Designing a minibinder against barrier to autointegration factor

The target is barrier to autointegration factor from Popillia japonica.

Target sequence: MKKHSNFVSEPMRNKPVGEVPGIGKTSAGRLDSRGYGESRDVLGKYLAVKGDEQRFRDFVMSNAGANSKSTGDCYKAMKEWTNNFL

Starting binder: SRRRLEAIEREADRLEAQVEALAARADRLSGAERERLARQIRALLRQLKALVNEAKKYEGSEDGEMAKDLKYAIYRFMFVIIMQGFGYQ

Predicted complex (target, then binder):
């Protein structure tokens, strides 16, 4: 599956949060119910913590219920998308 | 150095003000006129990106925290503008 490469190579626009690498159906539902229904909402938190890896990973674990690997995949996607598009 | 980062900050503030003024005008327009302003906004966003790239050079210096803070302030501004529909060609 090329979810990471697809995500980091395209504008984010209004993509639902489930398109974020590391965010599956269950995690997307949790994020959505907490007000983070779109991929851009997750990037907003990444920028708010100034890209700090631990603070961003803590956000994802707490709000998506993601395990360590999935949380790391999400962090890497936000970092690379930012480098590509910002 | 600190003086260089302060110069980058002043130039970024100037560019951001120009982008905000253009975006406010563009919100009252449509079609070709709106797109003309959007092209001007994109040109200014490219200049902001160049300032980000310049600030990155100081992240390993004694002023590294200031450089990082400036970079992310510019990123957040650019992100808001891009999400309003101005940042994509």
């Amino acid at each position: 599956m090329k979810k990471h490469s697809n995500f980091v190579s395209e504008p984010m626009r209004n993509k639902p949060v489930g398109e974020v690498p590391g965010i599956g159906k269950t995690s997307a539902g949790r994020l959505d119910s907490r007000g983070y229904g779109e991929s851009r909402d997750v990037l907003g938190k990444y920028l708010a913590v100034k890209g700090d890896e631990q603070r961003f990973r803590d956000f994802v674990m707490s709000n998506a219920g993601a395990n360590s690997k999935s949380t790391g995949d999400c962090y890497k996607a936000m970092k690379e998308w930012t480098n590509n598009f910002l | 150095s600190r003086r260089r980062l302060e110069a980058i900050e002043r130039e970024a503030d100037r560019l951001e003000a120009q982008v905000e003024a253009l975006a406010a005008r563009a919100d009252r327009l449509s079609g070709a006129e709106r797109e003309r302003l959007a092209r001007q906004i994109r040109a200014l966003l490219r200049q902001l990106k160049a300032l980000v790239n310049e600030a990155k050079k100081y992240e390993g210096s004694e002023d590294g925290e200031m450089a990082k803070d400036l970079k992310y302030a510019i990123y957040r501004f650019m992100f808001v503008i891009i999400m309003q529909g101005f940042g994509y060609q």

Every structure and effect described here is a computed prediction, and none rests on binding measurements.

1. What does Y72H do to the starting binder, whose Tyr72 in helix 3 rests against target Leu47, Lys50 and Gly51? Prediction: a large loss. No reliable binding pose emerges. Histidine's smaller, more polar ring probably covers this patch less well.

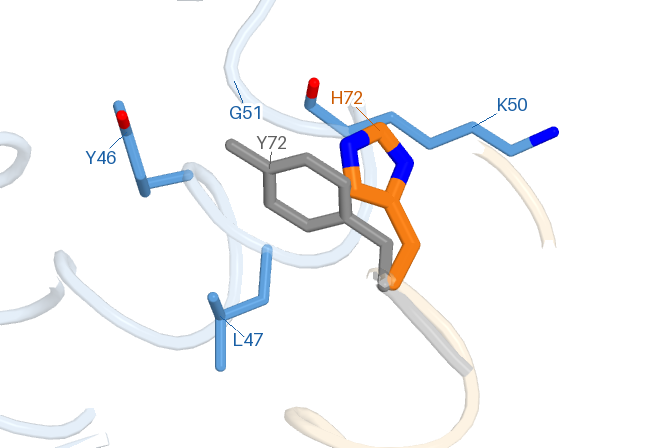
Y72H is overlaid on the earlier pose near target Leu47, Lys50 and Gly51, with the old side chain gray, the new one orange and target residues blue. Each close-up shows one of several predicted models, with close polar atoms joined by dashes; the discussion ignores those that don't recur across predictions.

2. In helix 3, Lys68 lies against target Lys50, while Ile82 grazes target Phe85 and Leu86. What follows from K68L with I82T? Prediction: binding is reduced. Leu68 only brushes Lys50, the binder's new threonine only brushes Leu86, and binder Phe79 loses target Trp81, although Tyr88 gains it. Looser packing may be responsible, but neither mutation can be singled out.

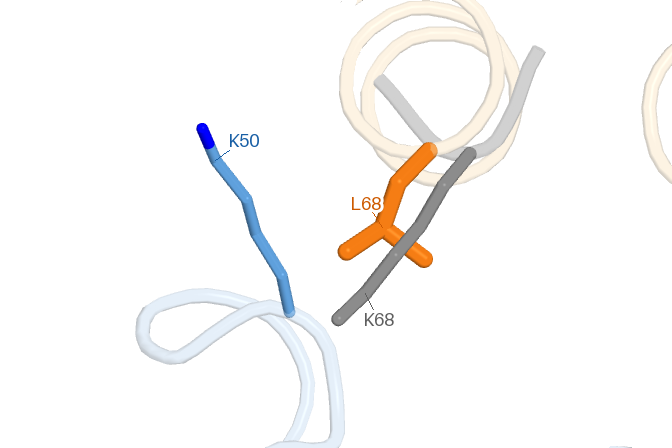
K68L is shown beside target Lys50.

3. Val80 in helix 3 has no lasting contact with the target. Does V80P matter? Prediction: binding is improved, and this candidate becomes the current lead. Pro80 makes no steady contact either, but binder Tyr75 now reaches target Leu47, and Phe79 and Met83 reach target Met12. Proline usually disturbs helices, so it may adjust this one in a way that seats its neighbours better.

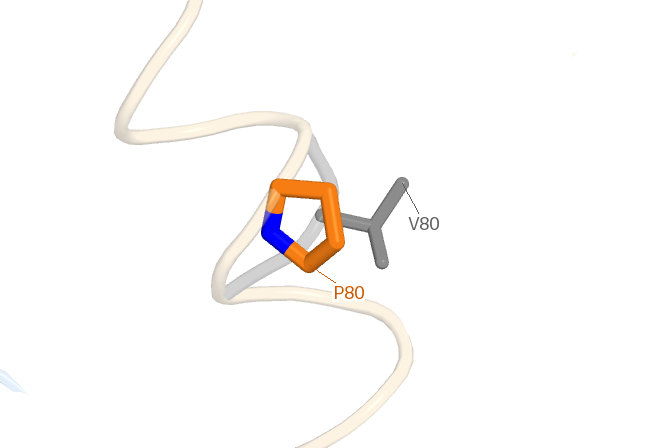
V80P is shown with no target residue close enough to draw.

4. Binder Phe79, also in helix 3, nestles among target Met12, Arg40, Leu43, Leu47, Trp81 and Leu86. How does F79W fare? Prediction: the mutation is expected to weaken binding greatly. The candidate has no dependable pose, perhaps because tryptophan's double ring is a poor fit for this largely nonpolar pocket.

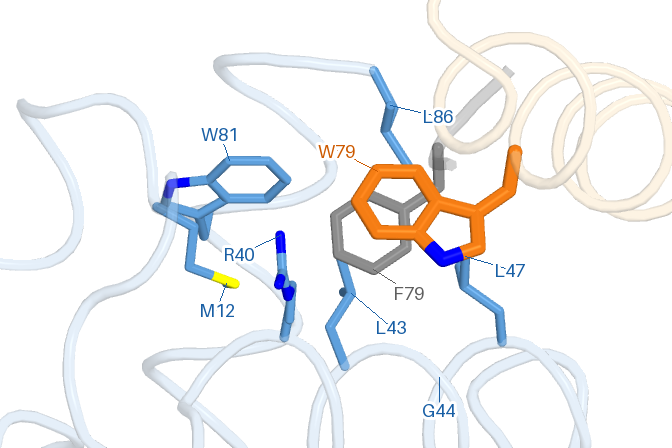
F79W is shown among target Met12, Arg40, Leu43, Leu47, Trp81 and Leu86.

5. One helical turn along, binder Met83 touches target Met12, Arg40 and Trp81. What is the effect of M83Y? Prediction: a large loss. Tyr83 keeps only Arg40, and binder Phe79 also loses Met12. A rigid ring probably cannot follow this surface as flexible methionine does.

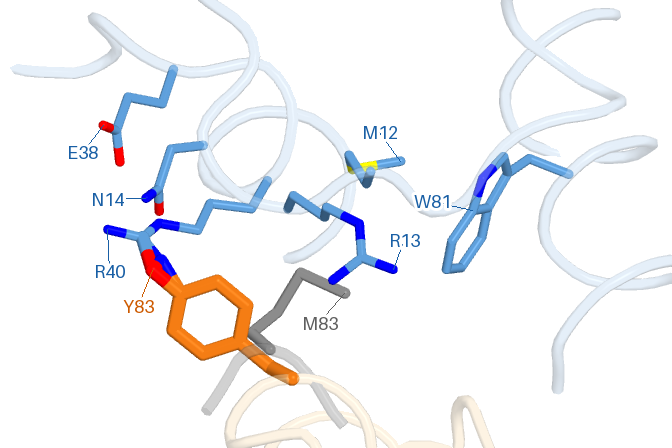
M83Y is shown near target Met12, Arg40 and Trp81.

6. What happens with Y75R, which replaces a helix 3 tyrosine lying against target Leu47, Thr82 and Leu86? Prediction: a gain, and Arg75 joins Pro80 in the current lead. Arginine gives up Leu47 but keeps the other two contacts, and it hydrogen-bonds to target Asn83 and the backbone of Leu86. Lys49, in binder helix 2, adds a hydrogen bond to the Asn83 backbone. The target's C-terminal end seems to suit a long side chain tipped with hydrogen-bond donors.

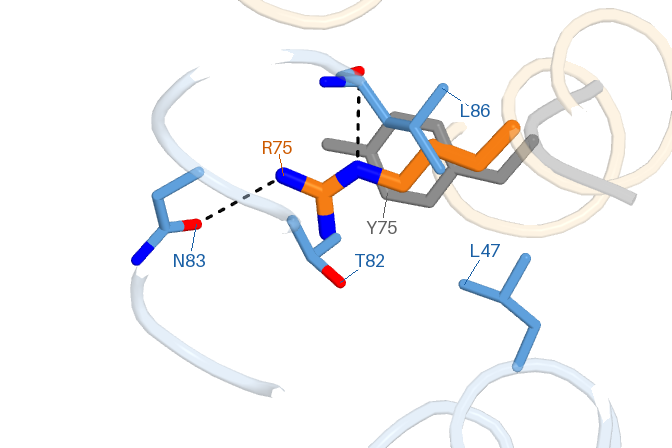
Y75R is shown with target Leu47, Thr82, Asn83 and Leu86.

7. Binder Phe79 occupies its pocket, while Tyr88, in the terminal loop, now just skims target Arg13 and Phe85. What do F79Q and Y88I do together? Prediction: binding is greatly reduced. Gln79 retains target Leu43, Leu47 and Leu86 but loses Met12, Arg40 and Trp81, while Ile88 meets target Pro11. A polar amide in a nonpolar pocket is a plausible cause, though the two effects cannot be separated.

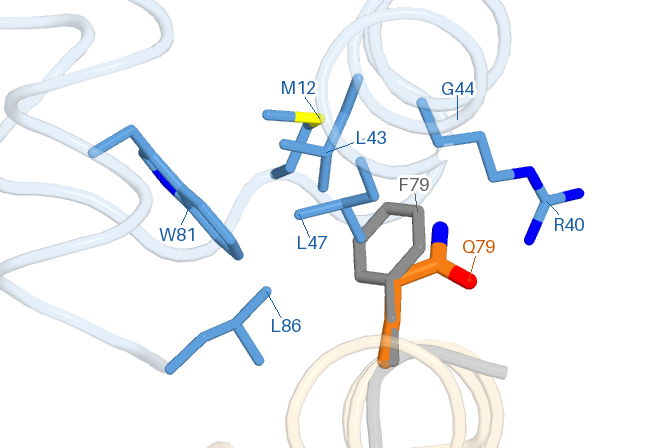
F79Q is shown with target Met12, Arg40, Leu43, Leu47, Trp81 and Leu86.

8. How does the current lead respond when the same pocket and loop residues receive F79W and Y88H? Prediction: a large loss. Trp79 touches the same target residues as phenylalanine, and binder His88 and Lys49 lean on target Phe85, but binder Met83 loses Met12. These contacts hardly explain so great a drop. Tryptophan also fared badly alone, which suggests that touching the pocket's walls is not the same as fitting it.

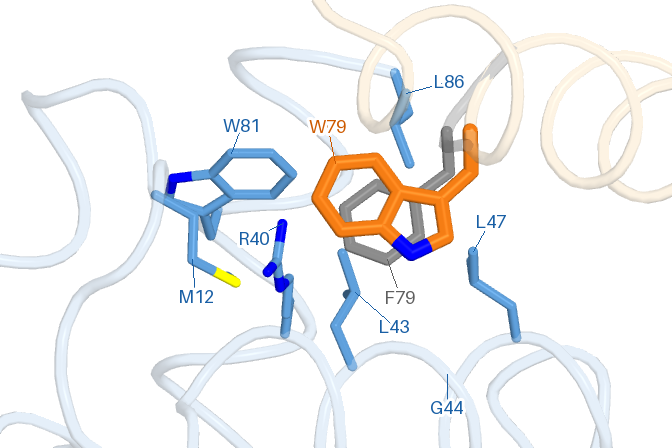
F79W is shown in the pocket lined by target Met12, Arg40, Leu43, Leu47, Trp81 and Leu86.

9. Binder Tyr72 still covers target Leu47, Lys50 and Gly51. What does Y72S bring? Prediction: binding is sharply reduced, and no trustworthy pose is found. Serine offers a hydroxyl without the ring. Together with the histidine result, this suggests that tyrosine's broad packing surface is what counts.

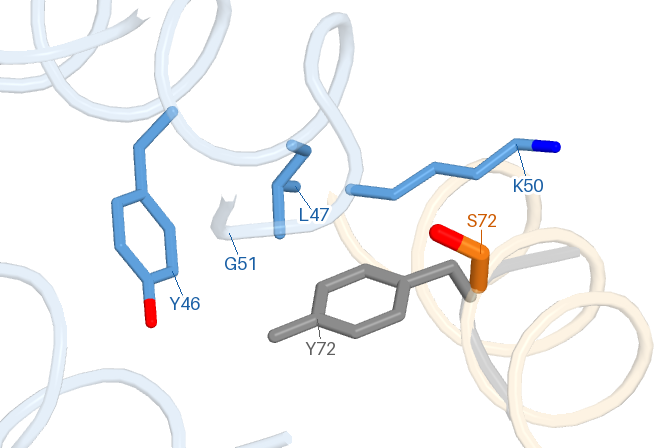
Y72S is overlaid on the earlier pose beside target Tyr46, Leu47, Lys50 and Gly51.

10. In the binder's terminal loop, Gly87 has no steady target contact and Tyr88 only grazes target Arg13 and Phe85. What comes of G87E with Y88P? Prediction: the pair is expected to strengthen binding, and both mutations enter the current lead. Glu87 lies against target Pro11 and forms a salt bridge with Arg13, while Pro88 settles on Phe85. Charge pairing and a stiffer loop may both help, but neither mutation is tested alone.

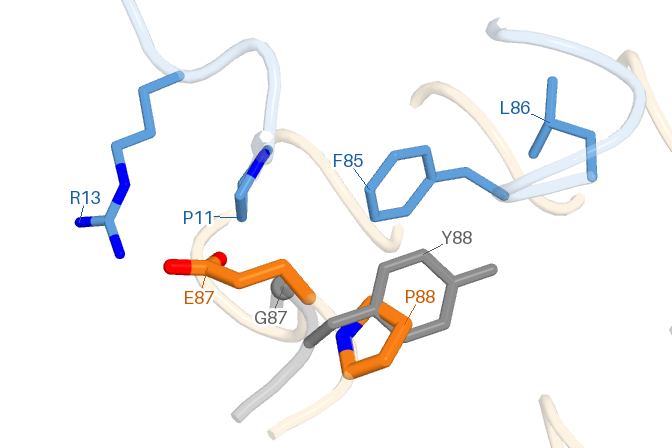
G87E and Y88P are shown with target Pro11, Arg13, Phe85 and Leu86.

11. What about F79Y, which adds a hydroxyl to the binder ring held between target Met12, Arg40, Leu43, Leu47, Trp81 and Leu86? Prediction: a loss. Tyr79 hydrogen-bonds to the Arg40 backbone and touches Leu43, Gly44 and Leu47, but leaves Met12, Trp81 and Leu86. Binder Lys49 loses its hydrogen bond to Leu86, and Arg76 loses contact with Leu47. The ring apparently shifts to satisfy its hydroxyl, at the expense of packing.

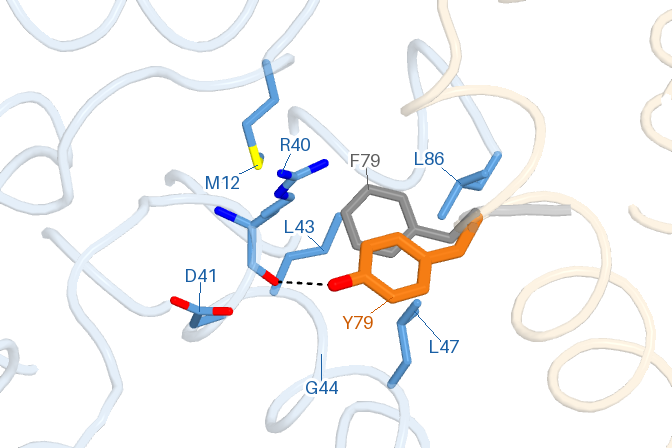
F79Y is shown near target Arg40, Leu43, Gly44 and Leu47.

12. Asp69, in binder helix 3, forms a salt bridge with target Lys50. What does D69T change? Prediction: binding is essentially unchanged, and the current lead keeps aspartate. Thr69 hydrogen-bonds to Lys50, while binder Glu65 takes over the salt bridge, which probably compensates for the missing charge.

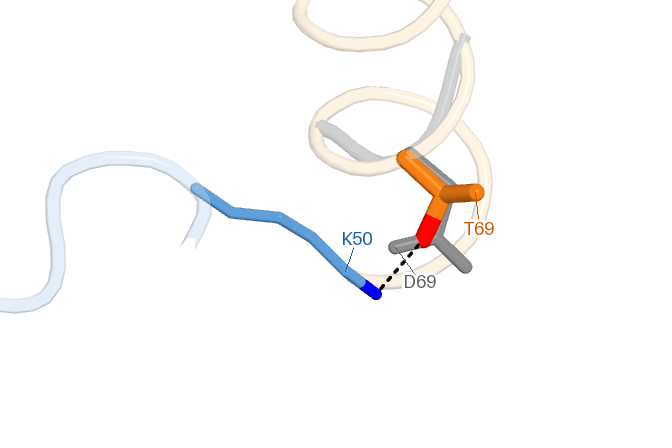
D69T is shown beside target Lys50.

13. What results from combining Y72R and F79L, replacing the binder rings on the target's Leu47, Lys50 and Gly51 patch and in its nonpolar pocket? Prediction: a large loss, with no credible pose. Arginine brings positive charge close to Lys50, and leucine may underfill the pocket. Either or both could be responsible.

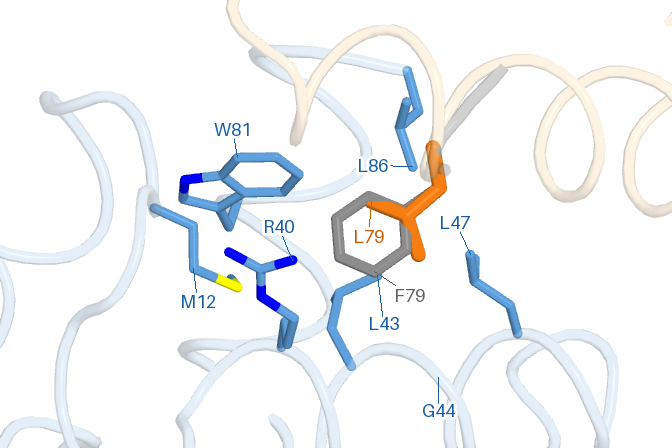
F79L is overlaid on the earlier pose among target Met12, Arg40, Leu43, Leu47, Trp81 and Leu86.

14. Binder Arg75 touches target Thr82 and Leu86 and hydrogen-bonds to Asn83 and the Leu86 backbone. How does R75K compare? Prediction: binding is reduced. Lys75 preserves the packing and the backbone bond but misses Asn83. Positive charge alone seems insufficient, since arginine's broad tip can bridge two partners that lysine does not span here.

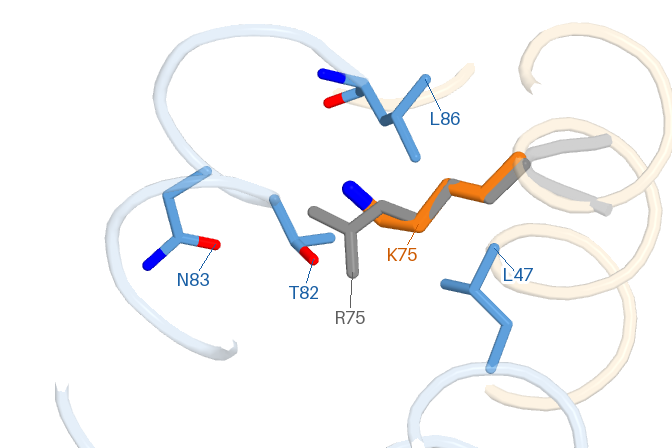
R75K is shown with target Thr82, Asn83 and Leu86.

15. And R75E, which reverses the charge of that same arginine beside target Thr82, Asn83 and Leu86? Prediction: a large loss. Glu75 retains only packing against Leu86. Binder Tyr72 gains a hydrogen bond to the target Lys50 backbone, but Lys49 loses its bond to Asn83, Lys68 leaves Lys50, and Glu87 loses its salt bridge with Arg13. Glutamate cannot donate the hydrogen bonds that arginine does, and the target's C-terminal carboxylate may repel it.

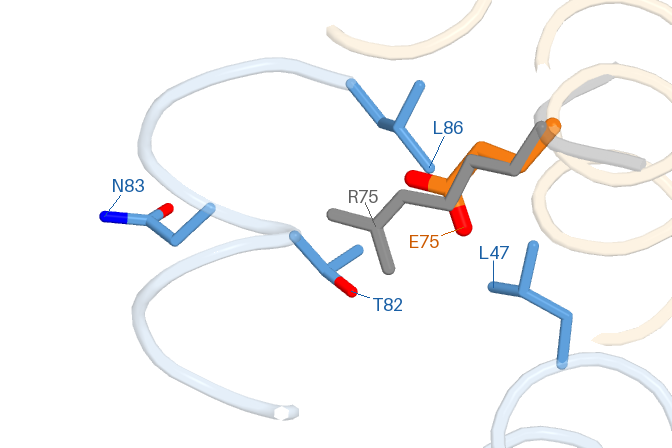
R75E is shown with target Thr82, Asn83 and Leu86.

16. In the current lead, binder Met83 contacts target Met12 and Arg40. What does M83Y do in this setting? Prediction: it is again expected to weaken binding greatly. Tyr83 touches only Arg40, and binder Phe79 loses Met12 as before. The repeated pattern suggests that tyrosine disrupts the packing these two binder residues share around Met12.

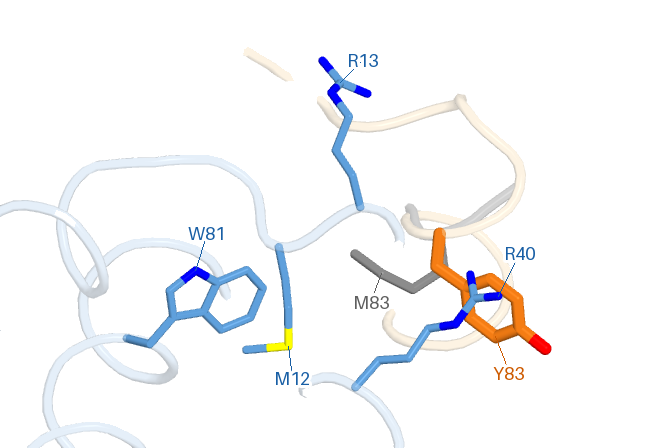
M83Y is shown near target Met12, Arg13, Arg40 and Trp81.

The best design is candidate 10, which carries Y75R, V80P, G87E and Y88P. It has a confidently modelled interface and a large predicted gain in binding over the starting binder.

Final binder: SRRRLEAIEREADRLEAQVEALAARADRLSGAERERLARQIRALLRQLKALVNEAKKYEGSEDGEMAKDLKYAIRRFMFPIIMQGFEPQ

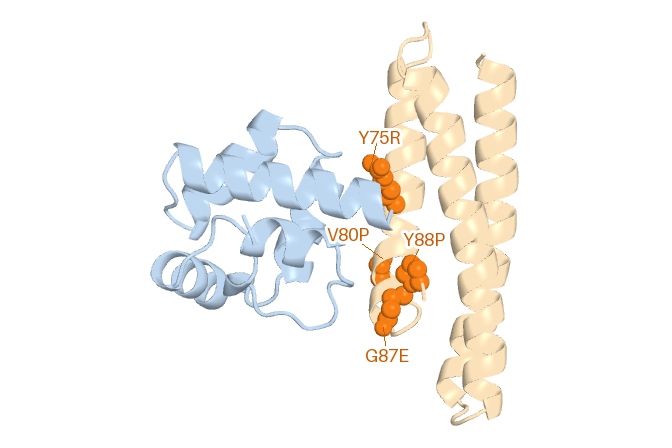
The final complex is shown with the target pale blue, the binder pale orange and the side chains that differ from the start as orange spheres.

The predictions favor a binder whose helix 3 carries most of the interface. Phe79 suits the target pocket formed by Met12, Arg40, Leu43, Leu47, Trp81 and Leu86, with flexible Met83 beside it and Tyr72 spread over target Leu47, Lys50 and Gly51. At the target's C-terminal end, they favor arginine at binder position 75, hydrogen-bonding to Asn83 and Leu86 alongside binder Lys49. Pro80 appears to help indirectly, and Glu87 and Pro88 are favored as a pair against target Pro11, Arg13 and Phe85. Binder position 69 accepts aspartate or threonine, with target Lys50 finding an acidic partner either way.

The changes predicted to weaken binding, and so to avoid, are larger or more polar residues at binder position 79, smaller polar ones at 72, tyrosine at 83, lysine or especially glutamate in place of Arg75, and K68L combined with I82T.